Engineer: The target is a Knr4/Smi1-like domain-containing protein from Neisseriaceae, possibly a single domain of it.

Its sequence is: MFYLWKNKLGFHLPDSYEEFLSCVKEEDGLDYYDDFGNGGYFYGYKNLLERNATYDVQKNAPDYFLIGQDGDLGFFIHKKGYDDAIYALDLGALGSAKMHHIADNMADLLTKILSNEDENWDLFDDED

The starting design is a 64-residue minibinder: MSRFRRDEARELRRRLIEAMKDLPGTEVIRILVEVLSSPFTGSPASTADALERALERLRKLRRQ

Computed backbone of the complex, before any changes:
């Protein structure tokens, strides 16, 4: 089922994200919580297209694909597979703000989540 | 939640991150999905148990 879904997707998933999807439940994905009860979740592959449609991601950010969220903060991959990186942007800012690079790959992102250091994601554009 | 259990979980996180530093990203992902998907995630006690299991698995692999 997952491989059939991938063949119909229309773009190649970053390798680290593909590995992550193969490890989680098809529908539920992964819910995570910090020690304070705050957290987010990553969608299972069966829900990805519906979630991207709900936030109109193809229209508002056509080069990106939504893979999860932490409240109003969305997590994204780049569709063309230029890198393995993970991006974030407030879902309300789609189409009007720049995606922020937050992790080099899915392993790096999950490691940052595990660290539970209460760090804010770096969502500010750095000046040159 | 007791402060002791939070301190234990924090130390176990640090040890697991250090132990994973030389692992391939694919192995890191498999481990972290298992740890983060514990049915008691969000409790320091259940988190510590999941972390201890992950560390024991890595310790056994390194003995081979």
């Amino acid at each position: 089922m997952f491989y059939l879904w991938k063949n119909k997707l229309g773009f190649h998933l970053p390798d680290s994200y593909e590995e992550f999807l193969s490890c989680v439940k098809e529908e539920d994905g992964l819910d995570y919580y910090d020690d304070f009860g705050n957290g987010g979740y990553f969608y299972g592959y069966k829900n990805l297209l519906e979630r991207n449609a709900t936030y109109d991601v193809q229209k508002n950010a056509p080069d990106y694909f939504l893979i999860g969220q932490d409240g109003d903060l969305g997590f994204f991959i780049h569709k063309k597979g230029y890198d393995d990186a993970i991006y974030a942007l407030d879902l309300g800012a789609l189409g009007s703000a720049k995606m922020h690079h937050i992790a080099d790959n899915m392993a790096d992102l999950l490691t940052k989540i595990l660290s539970n250091e209460d760090e804010n994601w770096d969502l500010f554009d750095d000046e040159d | 939640m007791s402060r002791f259990r939070r301190d234990e979980a924090r130390e176990l996180r640090r040890r697991l991150i250090e132990a994973m530093k030389d692992l391939p990203g694919t192995e890191v992902i498999r481990i972290l999905v298992e740890v983060l998907s514990s049915p008691f995630t969000g409790s320091p006690a259940s988190t510590a148990d999941a972390l201890e299991r992950a560390l024991e698995r890595l310790r056994k692999l390194r003995r081979q």

What is the site like?

Analyst: Everything I describe, structures and outcomes alike, is computed rather than measured. The target's site combines helical residues such as F20, L110, I113 and L114 with a strand carrying L30 and Y32. Around these hydrophobic side chains are charged ones, including E19, K25 and D35. The binder faces the site with its first two helices.

Engineer: What does V28I do, in the binder's second helix?

Analyst: The mutant ranks about level with the starting design, which remains the parent, the design we build on. Valine and isoleucine both rest against target A107, so the extra carbon seems to add little.

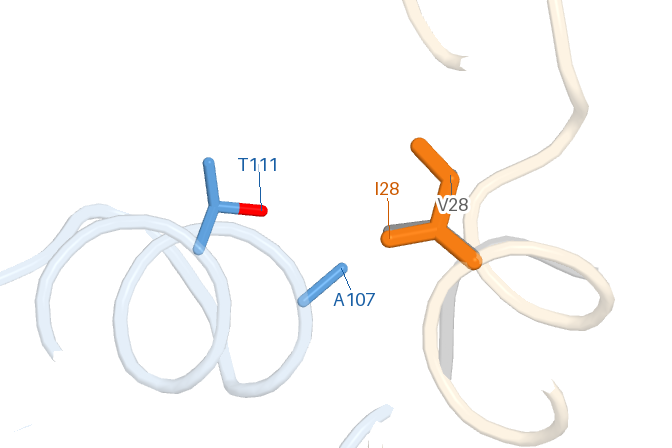
V28I near target A107 and T111, with the old side chain gray, the new one orange and target residues blue. These views use one predicted model apiece and draw its polar contacts as dashes; a bond that most other predictions lack is treated as absent in the text.

Engineer: And R13I and I17W in the first helix, with I29W in the second?

Analyst: These are predicted to impair binding severely. In the parent, R13 forms a salt bridge with target D35, I17 meets target T111, L114 and S115, and I29 nestles among target residues including F20, M106 and L110. The mutant cannot be placed reliably on the target. Lost charge pairing and oversized rings are plausible causes, but their effects cannot be separated.

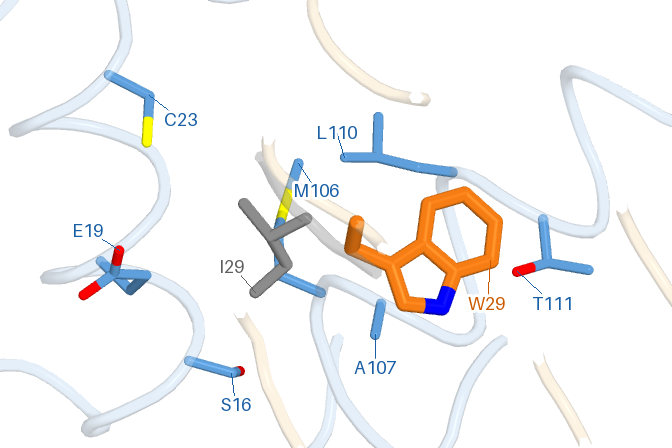
I29W, with the mutant laid onto the parent's pose, near target S16, E19, M106 and L110.

Engineer: How does L36F fare, in the second helix?

Analyst: It is expected to enhance affinity, and this mutant becomes the parent. Leucine touches target L30, L110 and I113. Phenylalanine keeps target L30 and I113 and reaches Y32 and L114. The larger aromatic ring probably fills the hydrophobic space between the target's strand and helix more completely. Binder V33 also gains contact with target L30.

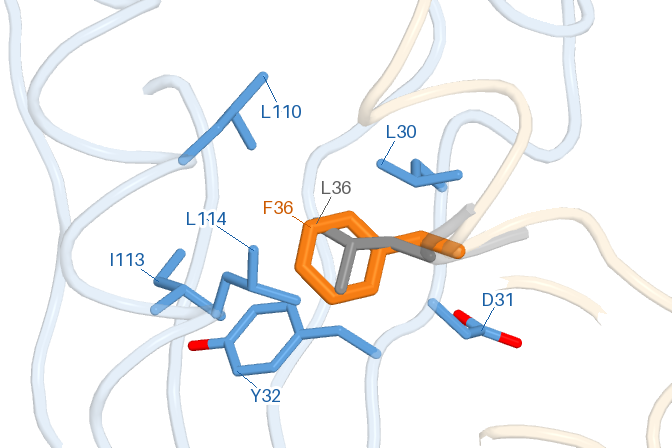
L36F among target L30, Y32, L110, I113 and L114.

Engineer: What about R13E, R30M and F36R, across both helices?

Analyst: That mutant ranks far lower. Binder position 13 loses its salt bridges to target D35 and E117 and its hydrogen bond to the target's L114 backbone. M30 touches target C23 in place of a salt bridge to target E19. R36 hydrogen-bonds to the target's Y33 backbone, but gives up target Y32 and I113 and brings a charge into hydrophobic surroundings. Any of these could contribute.

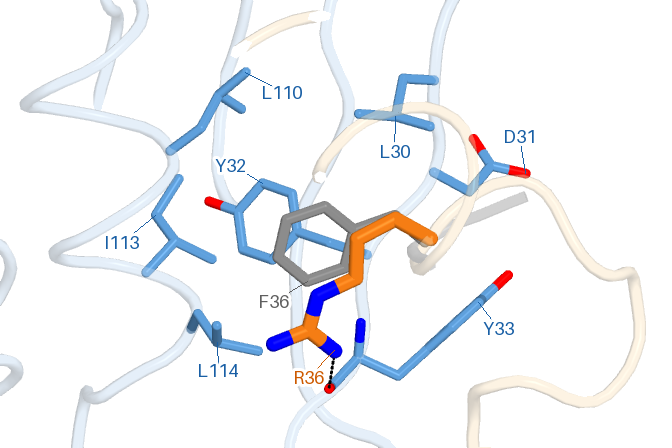
F36R with target L30, Y32, Y33, I113 and L114.

Engineer: Take A9M in the first helix, S37E in the second and T41A in the following loop.

Analyst: Together they are predicted to improve binding, and all three join F36 in the new parent. S37 only grazes target L30, whereas E37 lies against target K25 and L30 and hydrogen-bonds to the backbone of target K25 and E26. Glutamate's length presumably brings that loop within reach. M9 and A41 brush target D35 and Y33 respectively, where their predecessors have no stable contact, while binder V33 loses target L30. E37 offers the clearest explanation, though no mutant isolates it.

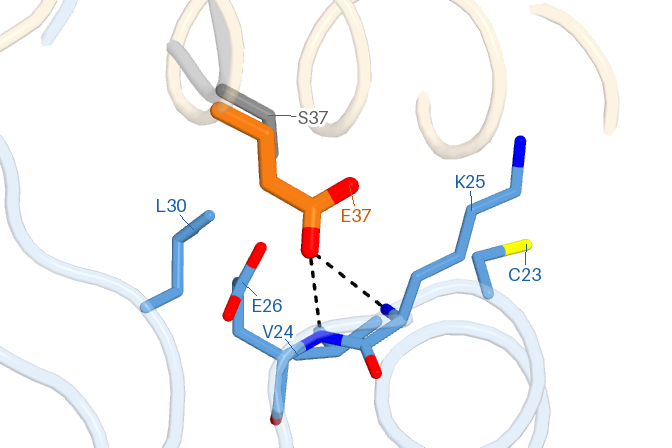
S37E beside target V24, K25, E26 and L30.

Engineer: What happens with L32I in the second helix?

Analyst: It is expected to reduce affinity, so leucine stays. Both side chains meet target L110 and T111, and isoleucine adds target L114. Binder V33 regains target L30, but binder F36 loses target L110. Branching closer to the backbone may disturb the neighboring fit.

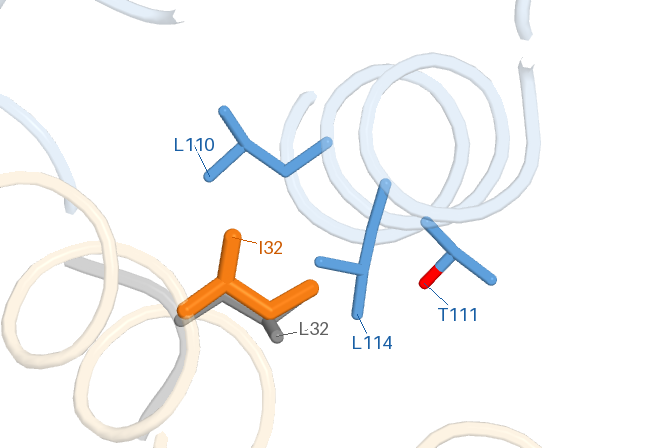
L32I against target L110, T111 and L114.

Engineer: And F36L, restoring the starting residue there?

Analyst: The mutant ranks lower. Leucine loses target Y32, supporting the idea that the ring's reach matters. Binder E37 also loses its backbone hydrogen bonds to target K25 and E26, though it gains a salt bridge to that lysine.

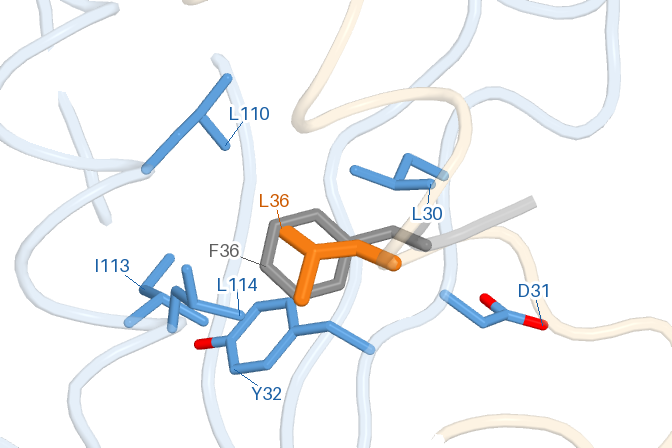
F36L among target L30, Y32, L110, I113 and L114.

Engineer: Suppose R30E, L32I and F36L come together in the second helix.

Analyst: Predicted binding is essentially unchanged, and the parent is kept. E30 touches target C23 but replaces the salt bridge to target E19 with a like charge nearby. I32 adds target L114, while L36 retains only target L30 and Y32. Since L32I and F36L each rank lower alone, the contacts do not explain this result.

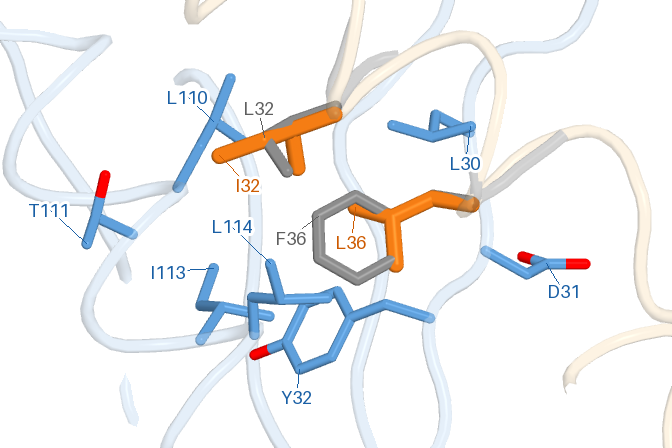
F36L and L32I with target L30, Y32, L110, T111 and L114.

Engineer: How about L32Q in the same helix?

Analyst: A large reduction in affinity is expected. Glutamine touches target L110 and L114 and hydrogen-bonds to target T111, which leucine simply rests against. That bond probably fails to repay the cost of taking an amide out of water. Binder I29, F36 and E37 each lose an interaction too.

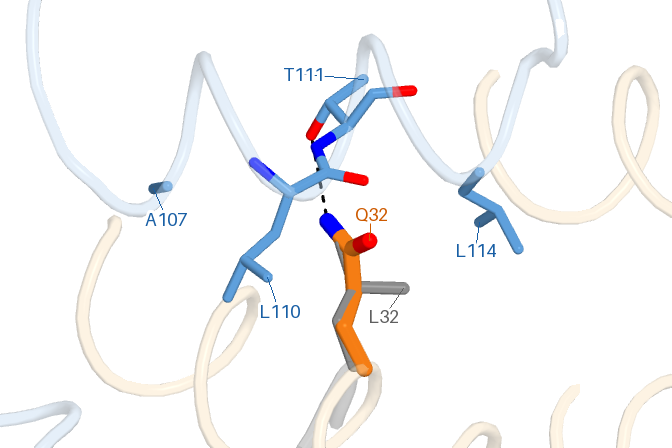
L32Q near target A107, L110, T111 and L114.

Engineer: What of L32I and V35I in that helix, plus F40P in the loop?

Analyst: The combination is predicted to impair binding. I32 adds target L114 and I35 newly skims it, while position 40 has no lasting target contact before or after. Binder F36 loses target L110, as with L32I alone, and binder R13 no longer nestles against target L114. Local crowding is possible, but no single mutation can be blamed.

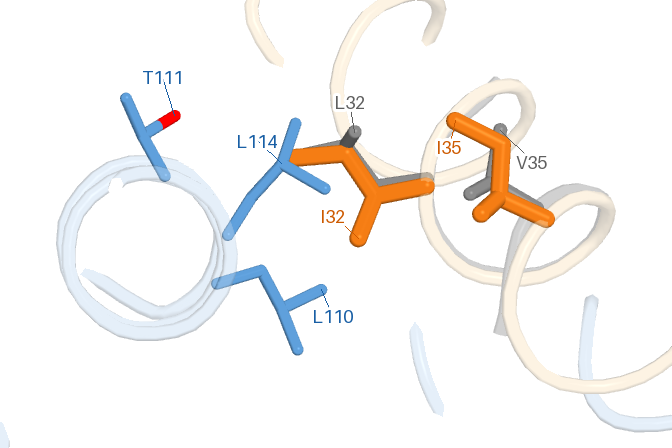
L32I and V35I beside target L110, T111 and L114.

Engineer: What does R13Y do in the first helix?

Analyst: It ranks far below the parent. Tyrosine still touches target L114, but loses arginine's hydrogen bond to that backbone and its salt bridge to target D35. Binder R10 also loses a salt bridge to target E117, and binder I29 and F36 lose some packing. A bulky neutral ring seems poorly suited to this acidic edge.

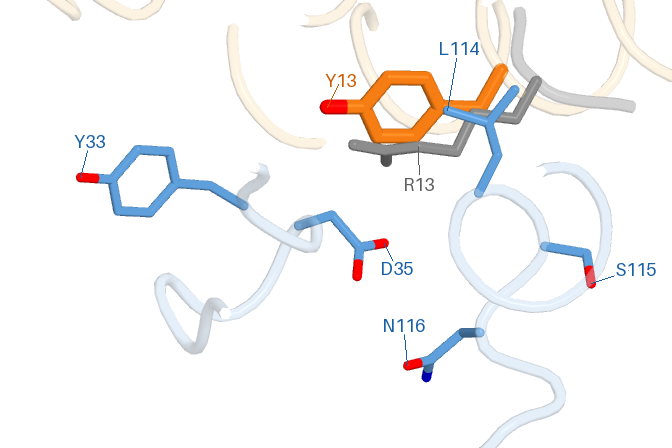
R13Y near target D35, L114, S115 and N116.

Engineer: And T26A, E34M and F36L, along the second helix?

Analyst: They are expected to reduce affinity. Binder position 26 keeps touching target E19, and position 34 has no settled target contact either way. L36 loses target Y32 and L114, and binder E37 loses its hydrogen bonds to the target loop. This resembles F36L alone, although the other mutations may contribute.

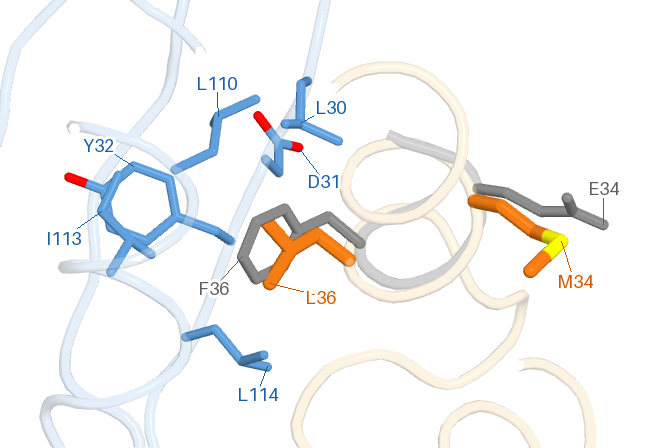
F36L and E34M with target L30, Y32, I113 and L114.

Engineer: What about G42L in the binder's loop?

Analyst: This mutant ranks lower. Glycine makes glancing contact with target Y33, and leucine makes no consistent contact. So small a difference explains little, though the loop may need glycine's backbone freedom.

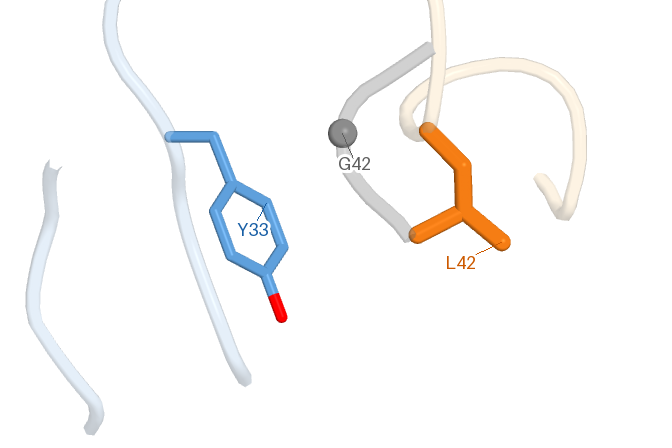
G42L shown with target Y33.

Engineer: How does R13Q compare, in the first helix?

Analyst: It is predicted to impair binding. Glutamine stays against target L114 but makes neither the backbone hydrogen bond nor the salt bridge to target D35. Binder R10 pairs with that aspartate instead, apparently without making up the loss.

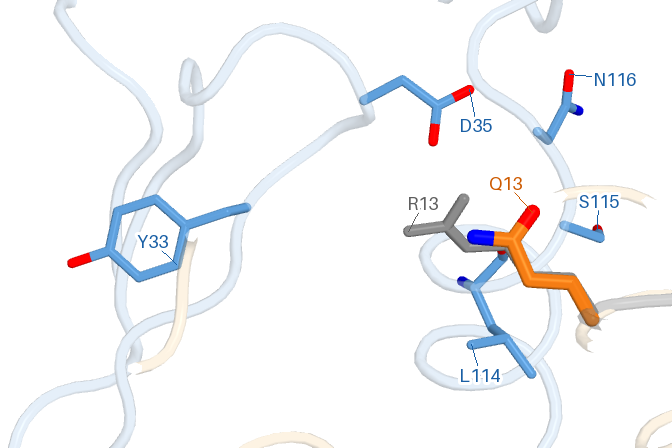
R13Q near target D35, L114, S115 and N116.

Engineer: And L16N, one turn further along?

Analyst: Affinity is expected to fall sharply. Leucine lies against target L114, whereas the shorter, polar asparagine holds no stable target contact. Binder I17 loses target T111 and binder I29 loses target L110, although binder P44 gains target D35. Leucine may support the packing of both helices.

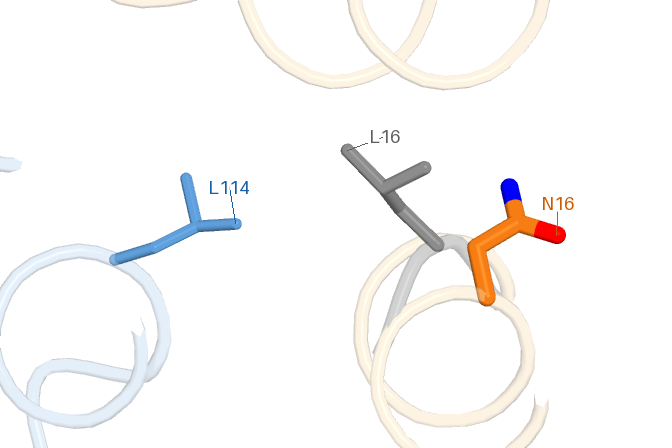
L16N shown with target L114.

Engineer: Consider R6K, R13Q and L16T, all in the first helix.

Analyst: That mutant ranks much lower. K6 keeps arginine's contact with the target's own F36, and T16 still touches target L114. Q13 hydrogen-bonds to target N116 but loses the links to target D35 and the L114 backbone. The drop exceeds that of R13Q alone, suggesting a further cost from one or both of the other mutations.

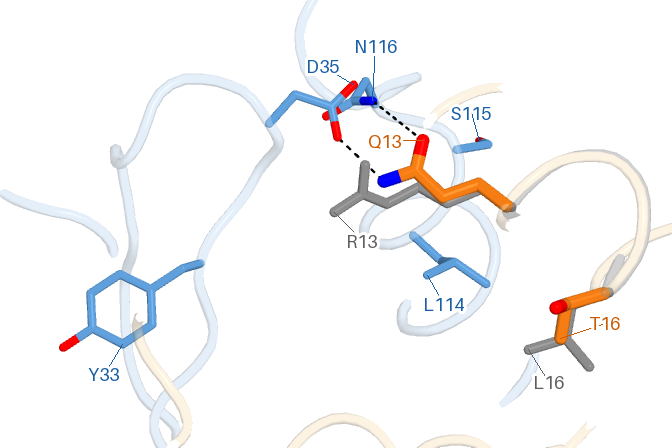
R13Q and L16T with target D35, L114 and N116.

Engineer: What does R13T give?

Analyst: It is expected to reduce affinity. Threonine touches target L114 and S115, but is uncharged and probably too short to replace arginine's salt bridge and backbone hydrogen bond. Binder L16 also loses target L114, and binder I29 loses target L110.

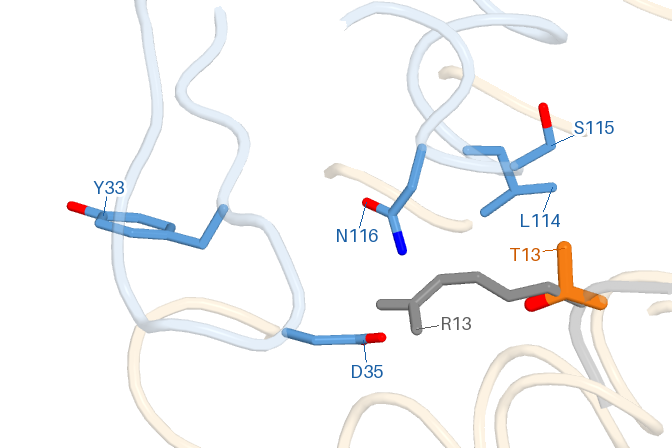
R13T near target D35, L114 and S115.

Engineer: How about R6K and R13Y in the first helix, with E37W in the second?

Analyst: These are predicted to impair binding greatly. W37 remains against target K25 and L30 but lacks the carboxylate that bonds to the loop backbone. Y13 again loses arginine's polar links, K6 only brushes target F36, and binder L16 loses target L114. R13Y alone causes a large drop, so tryptophan's share is uncertain.

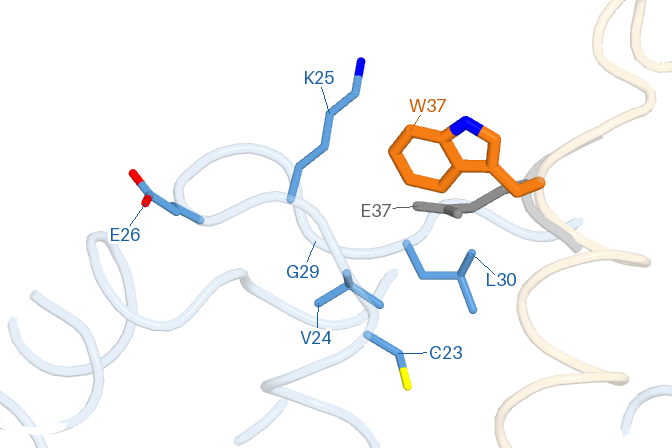
E37W beside target V24, K25, E26 and L30.

Engineer: And L16F in the first helix?

Analyst: It ranks far lower. Phenylalanine touches target L114 as leucine does, and binder L51 now reaches that residue too, so the contacts give no clear reason. Perhaps the ring is too bulky for the space leucine occupies.

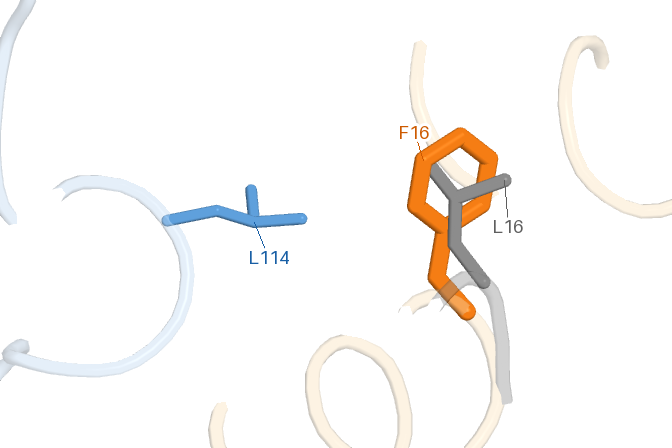
L16F shown with target L114.

Engineer: Which design ranks highest overall?

Analyst: The parent carrying A9M, L36F, S37E and T41A. It is predicted to bind better than the starting design, and its interface is modelled with confidence.

Its sequence is: MSRFRRDEMRELRRRLIEAMKDLPGTEVIRILVEVFESPFAGSPASTADALERALERLRKLRRQ

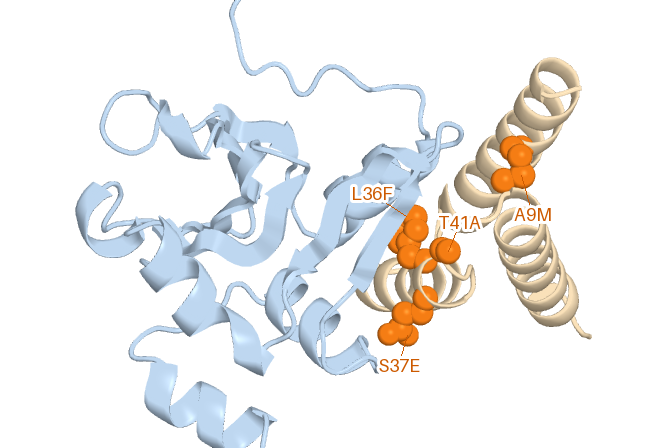
The final complex, with the target pale blue, the binder pale orange and side chains that differ from the start as orange spheres.

Engineer: What does this target want from a binder?

Analyst: The predictions favor a closely fitted hydrophobic center with polar links at its edges. In the center, they prefer phenylalanine at binder position 36, spanning target Y32 and L114, leucine at 32 against target L110 and T111, and leucine at 16 against target L114. Binder I17, I29 and V33 extend that surface, though none is varied alone.

At the edges, they favor arginine at 13, which reaches both target D35 and the L114 backbone. Glutamate at 37 appears to suit the backbone of target K25 and E26, although the evidence comes from combined mutations. The salt bridge from binder R30 to target E19 is less clearly needed.

They disfavor replacing binder R13 or G42 with the residues tried, polar side chains at 16 or 32, and a bulky ring at 16. Even isoleucine at 32 or leucine at 36 ranks lower on its own, so shape appears to matter alongside hydrophobic character.